The target was a HEAT repeat domain-containing protein from Verrucomicrobiota, or possibly one domain of it. Its binding site was a largely helical surface, mixing charged and hydrophobic side chains, with a loop running alongside.

The target sequence was: MKMIKKMAFGLFLSWFLICTGCGGDKYPTEMTLEDAPETIAEAFKDEKNSNIKSMANRATQLLKAKNYTSAHGVLKQLMSLPDLNSDQRDLIAGGLMVVAENLQSAAEQGNAAAGQYLKMQSFGK

The binder was a nanobody, which started as: QVQLVESGGGLVQPGGSLRLSCAASGFAIRDNWMTWVRQAPGKGPEWIAVIFDTGYIYRTDSTKGRFTISRDNAKNTLYLQMTSLKPEDTALYYCAKVKKGSISLEIEYRGPGTQVTVSS

Every structure and outcome here was predicted by a model, and nothing was measured in an assay. Residues are numbered sequentially along each chain, without an antibody numbering scheme.

At the outset, the binder's CDR2 reached from the target loop around T29 to the helix bearing D90 and M97. W33 of CDR1 met the same helix, and CDR3 extended toward target K76 and M79. Each variant was made from, and compared with, the current lead, initially this starting design.

I103T, in CDR3, left the modelled interaction about as strong as before. Isoleucine had rested against target K76 and M79, and the smaller, more polar threonine kept both and added L96. Elsewhere, binder W33 lost target M79, and binder I57 lost a backbone hydrogen bond to target M31. The mutation was set aside.

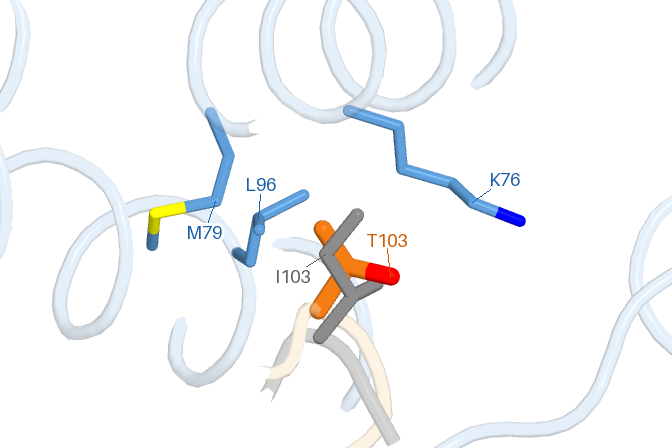
I103T beside target K76, M79 and L96, with the old side chain in gray, the new one in orange and target residues in blue. Each close-up shows one of several predicted models, with close polar atoms joined by dashes; some don't hold up in repeat predictions, and the text doesn't count them.

D53E, in CDR2, was expected to enhance affinity. Aspartate had formed a salt bridge with target R89, close to the like-charged D90. Glutamate kept that arrangement and added a hydrogen bond to target S86 and a backbone hydrogen bond to D90, probably helped by its extra reach. This variant became the current lead.

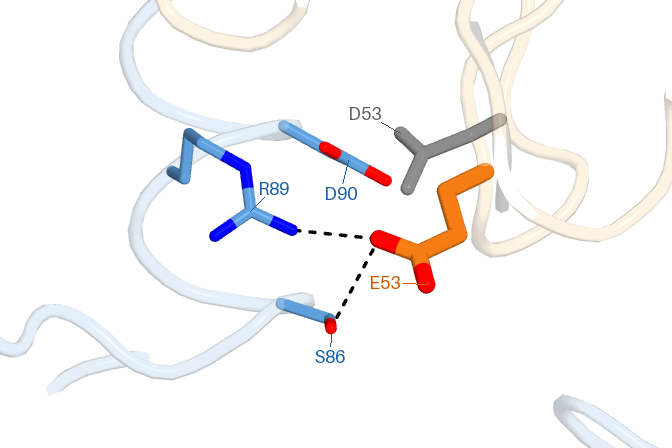
D53E with target S86, R89 and D90.

With W33V+Y56N, the modelled interaction got much weaker. The tryptophan had covered target R89, D90 and A93 and hydrogen bonded to D90, whereas valine found no lasting contact. In CDR2, asparagine traded tyrosine's packing against target T29 and L91 for hydrogen bonds to D87 and D90. The binder shifted, and its E53 lost target S86 and R89. Losing either aromatic ring could have been responsible.

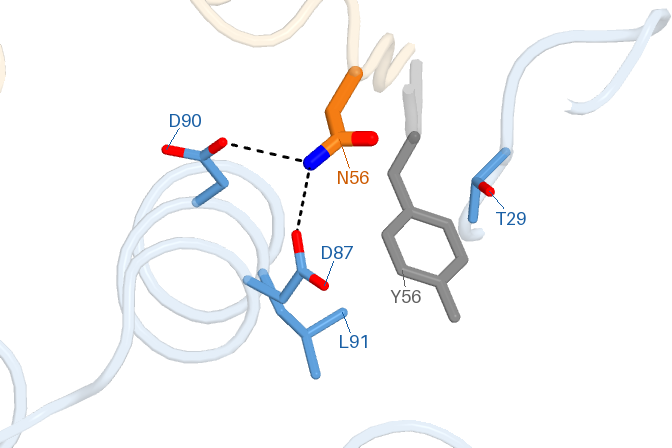
Y56N with target T29, D87, D90 and L91.

G101N, in CDR3, was expected to hurt. Glycine had only grazed target M79 and R89. Asparagine hydrogen bonded to R89, but binder K100 stopped packing against that arginine. Perhaps the new bond did not repay the loss of glycine's backbone freedom.

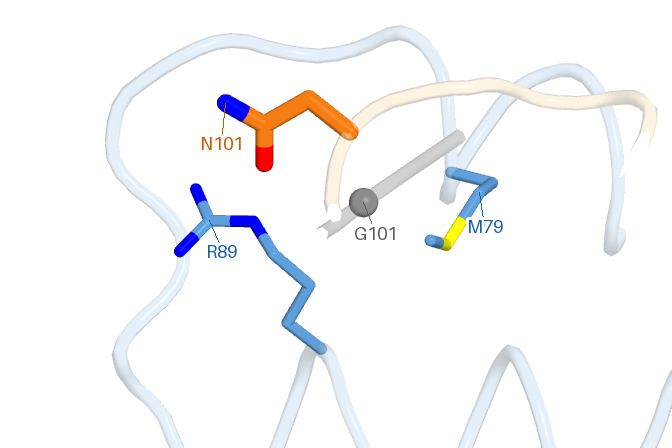
G101N near target M79 and R89.

I103T, now made on top of D53E, strengthened the modelled interaction. Threonine again retained target K76 and M79 and picked up L96, this time with no contacts lost elsewhere. Its value thus seemed to depend on the surrounding sequence. The current lead became D53E+I103T.

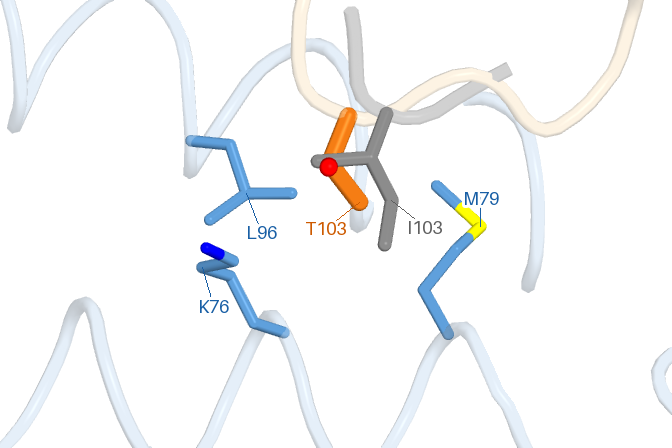
I103T with target K76, M79 and L96.

Y56E+K100W was expected to reduce affinity sharply. In the current lead, Y56 lay along target P28 through M31, touched L91 and hydrogen bonded to the M31 backbone, while K100 of CDR3 leaned on target R89. The variant could not be placed reliably, so its contacts were unknown. An acid near target E30 or extra bulk near R89 might each have been unfavorable.

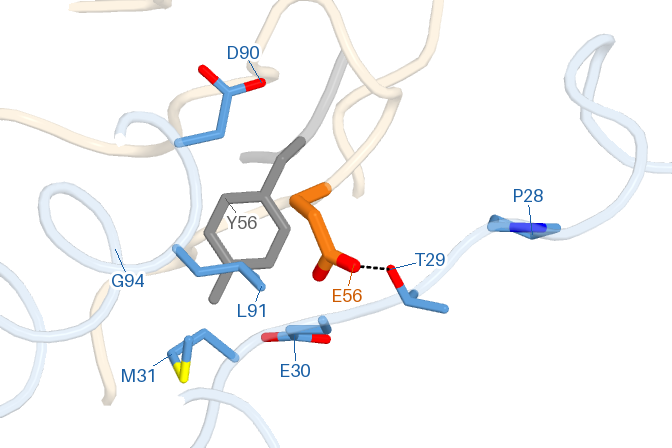
Y56E with the target's P28 to M31 loop, D90, L91 and G94.

W33S+I57D made the modelled interaction far weaker. It removed the tryptophan that met target R89, D90 and A93, and put an acid where isoleucine of CDR2 had touched target E30. No dependable binding geometry emerged. Lost packing and charge repulsion were both plausible causes, and the pair could not separate them.

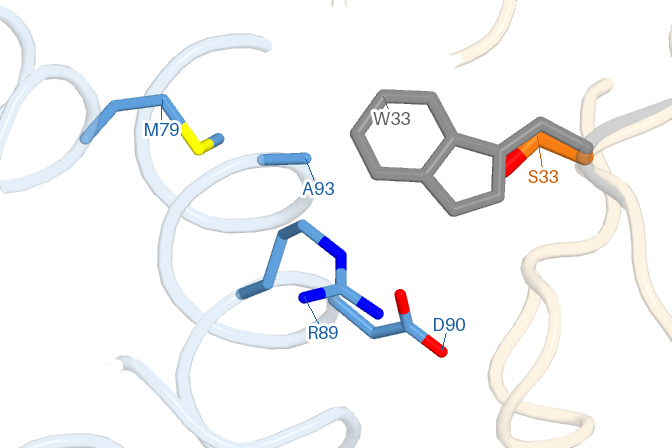
W33S, overlaid on the earlier design's pose, with target M79, R89, D90 and A93.

R59Y, in CDR2, was expected to reduce affinity. Arginine had both touched target E30 and formed a salt bridge with it, while the neutral tyrosine kept only the touch. Binder K64 took up a salt bridge to E30, apparently without making up the difference, and binder T60 lost its hydrogen bond to target E101.

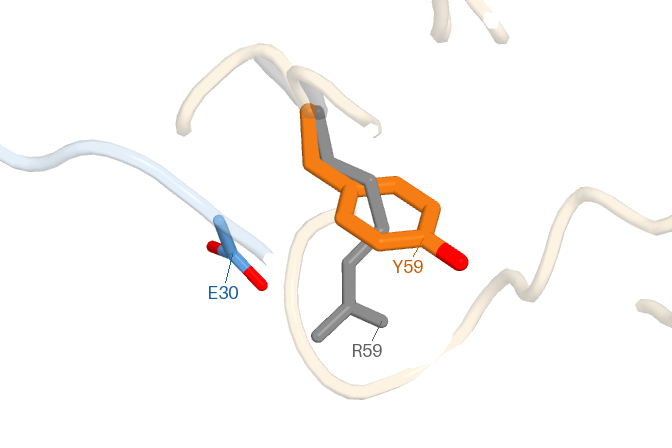
R59Y beside target E30, with the old binder overlaid on the new pose.

After T54S, also in CDR2, the modelled interaction got weaker. Serine preserved threonine's hydrogen bonds to target D90 but gave up its packing against S86, D87 and D90. The two residues differ by one methyl group, which suggested that filling this small space mattered alongside the hydrogen bonding.

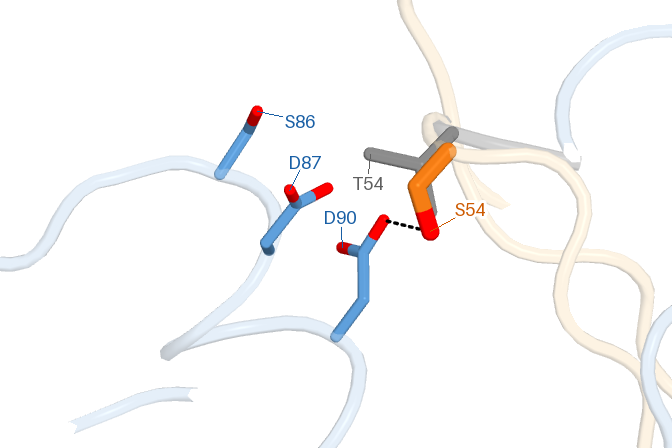
T54S with target S86, D87 and D90.

K100P was expected to hurt greatly. Lysine had lain against target R89 despite their shared positive charge, and proline made no persistent contact. Binder E53 also lost its hydrogen bond to target S86, and binder T103 exchanged target L96 for S80. Proline restricts the backbone and lacks an amide hydrogen, so it may have distorted CDR3.

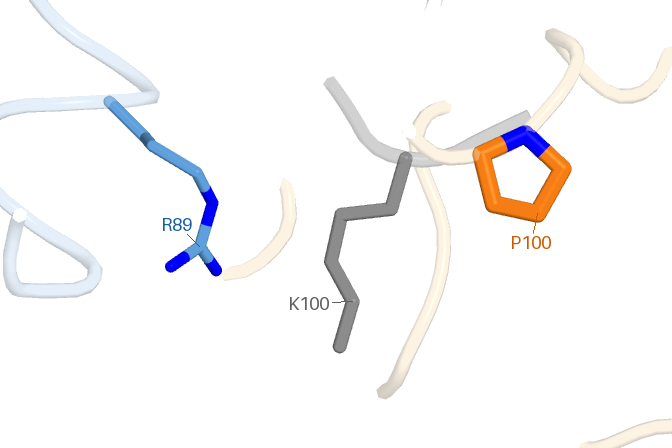
K100P near target R89.

For F52M+Y58G, a large drop in affinity was expected. These CDR2 rings had lined the target helix, F52 against D90, A93 and G94, and Y58 against M97 and V98 with a hydrogen bond to E101. With flexible methionine and tiny glycine in their places, the model gave no trustworthy pose. Lost aromatic surface was a likely cause, though neither mutation was tested alone.

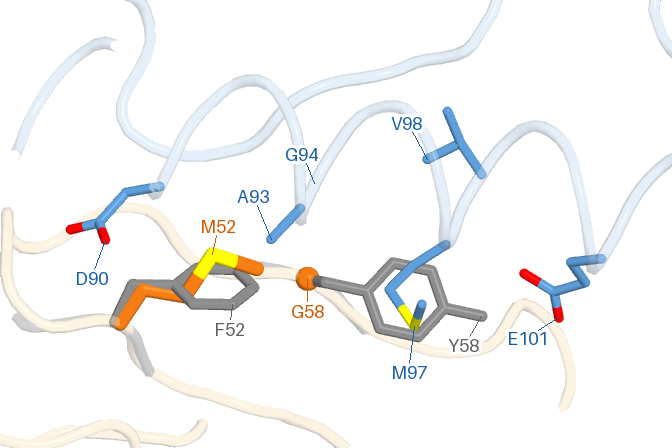
F52M+Y58G, overlaid on the earlier design's pose, with target D90, A93, G94, M97, V98 and E101.

G55S+K100V was expected neither to help nor to hurt. Serine in CDR2 stayed at the margin, as glycine had, brushing target T29 and now D90. Valine only skimmed target R89, removing both lysine's packing and its like charge. That tolerance suggested that proline's cost had come from more than losing lysine. Neither mutation was kept.

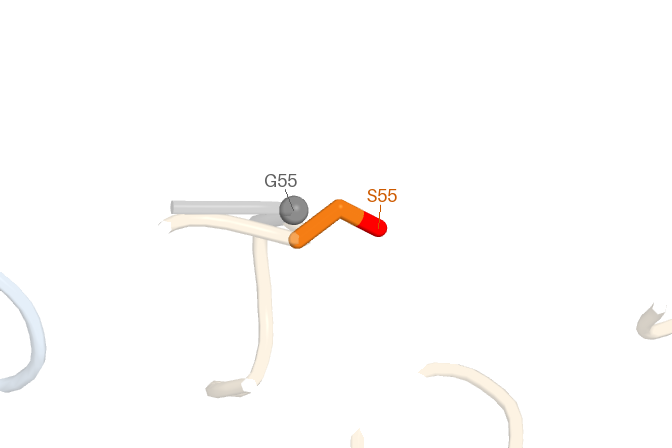
G55S, with no target residue near enough to be drawn.

G55A left predicted affinity essentially unchanged. Alanine, like glycine, made only glancing contact with target T29, so its methyl group seemed to have little to engage. The current lead remained D53E+I103T.

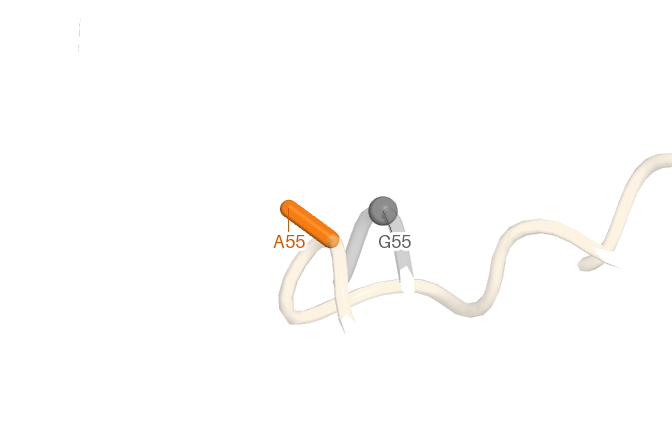
G55A, with no target residue within drawing distance.

E53M weakened the modelled interaction substantially. Methionine kept the backbone hydrogen bond to target D90 but lost the salt bridge to R89 and the hydrogen bond to S86. The binder moved, and its T103 came away from target K76 and L96. Since methionine is about as long as glutamate, reach without a carboxylate appeared insufficient.

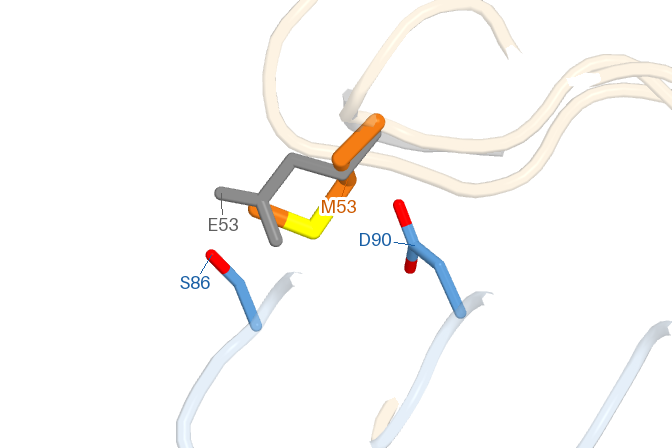
E53M with target S86 and D90, the old binder overlaid on the new pose.

I57S was expected to hurt. Isoleucine had paired its backbone with that of target T29 while resting against E30. Serine kept the pairing and extended it to M31, but lost the E30 packing. Next door, binder Y56 lost target P28 and its hydrogen bond to M31. Even new backbone bonds from binder T54 to target K26 and Y27 did not seem to compensate.

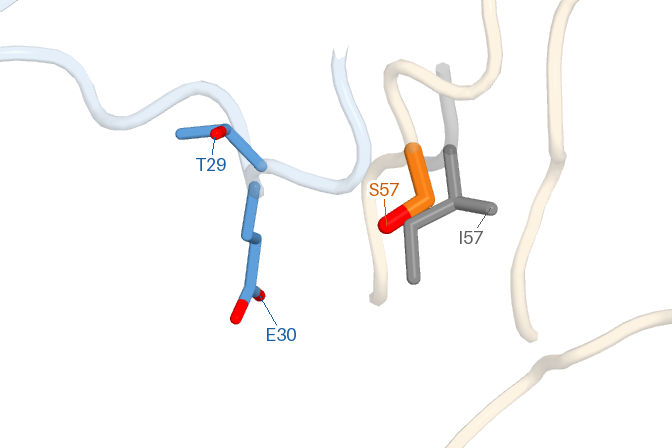
I57S with target T29 and E30.

With I57V+G101W, the modelled interaction became much weaker. The shorter valine held the backbone bond to target T29 but no longer packed against E30. Tryptophan settled on target R89, which glycine had hardly reached, and binder T103 lost target L96. Either the trimming in CDR2 or the bulk in CDR3 could have contributed.

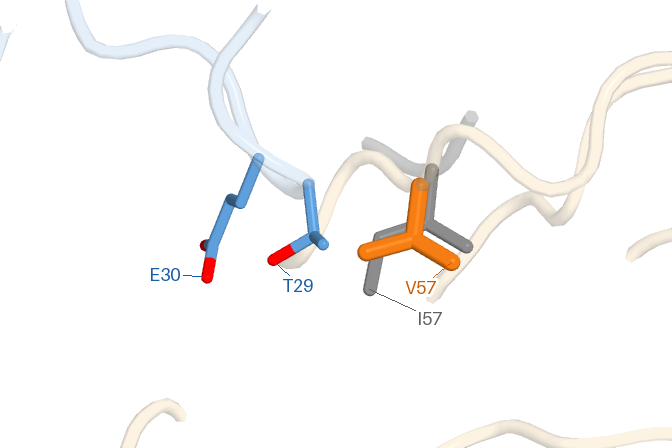
I57V beside target T29 and E30.

I57G was expected to reduce affinity severely. Glycine lost both the packing against target E30 and the backbone bond to T29, and binder F52 lost target G94. A side chain here probably helped hold the binder's backbone in position against the target loop.

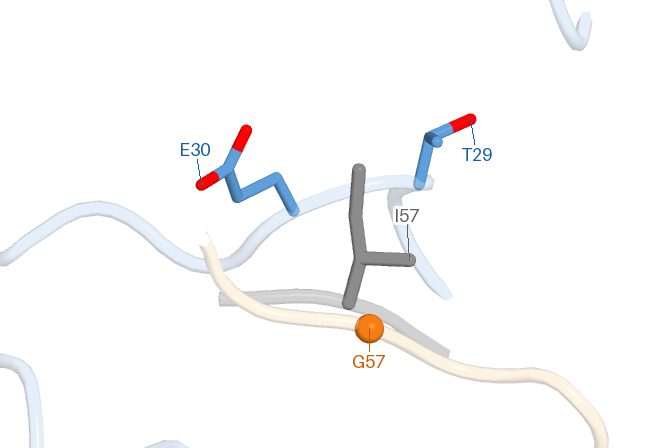
I57G near target T29 and E30.

I57L+V98A made the modelled interaction stronger. Leucine preserved isoleucine's backbone bond to target T29 and its packing against E30. Binder position 98, in CDR3, had no stable target contact as either valine or alanine. Binder R59 stopped packing against target E30, and binder T60 lost its bond to target E101. The contacts did not explain the gain, and neither mutation could be credited alone. Both were kept.

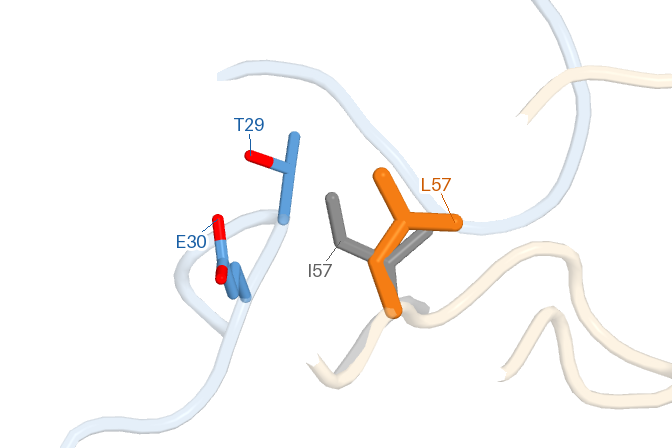
I57L with target T29 and E30.

The best design overall was therefore D53E+I57L+V98A+I103T, with a confidently predicted interface and a modelled interaction far stronger than at the start.

Its sequence was: QVQLVESGGGLVQPGGSLRLSCAASGFAIRDNWMTWVRQAPGKGPEWIAVIFETGYLYRTDSTKGRFTISRDNAKNTLYLQMTSLKPEDTALYYCAKAKKGSTSLEIEYRGPGTQVTVSS

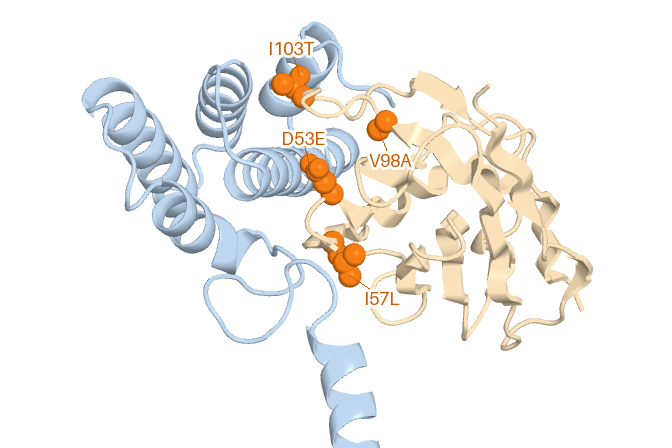
The whole final complex, with the target in pale blue, the binder in pale orange and side chains that differ from the start as orange spheres.

Taken together, the predictions favored a binder anchored through CDR2. They preferred glutamate at 53 for target S86 and R89, threonine at 54 to pack and hydrogen bond at target D90, and arginine at 59 opposite target E30. At binder position 57 they favored leucine or isoleucine, large hydrophobic residues that reached target E30 while pairing backbones with T29. The binder's aromatic W33, F52, Y56 and Y58 covered the helix and loop, although they were only ever replaced in double mutants. In CDR3, threonine at 103 suited target K76, M79 and L96 once binder E53 was present.

Binder position 55 tolerated small side chains. The predictions argued against proline at 100, replacing glycine at 101 with larger residues, shrinking 54 or 57, stripping the aromatic rings, and removing the complementary charges at 53 and 59.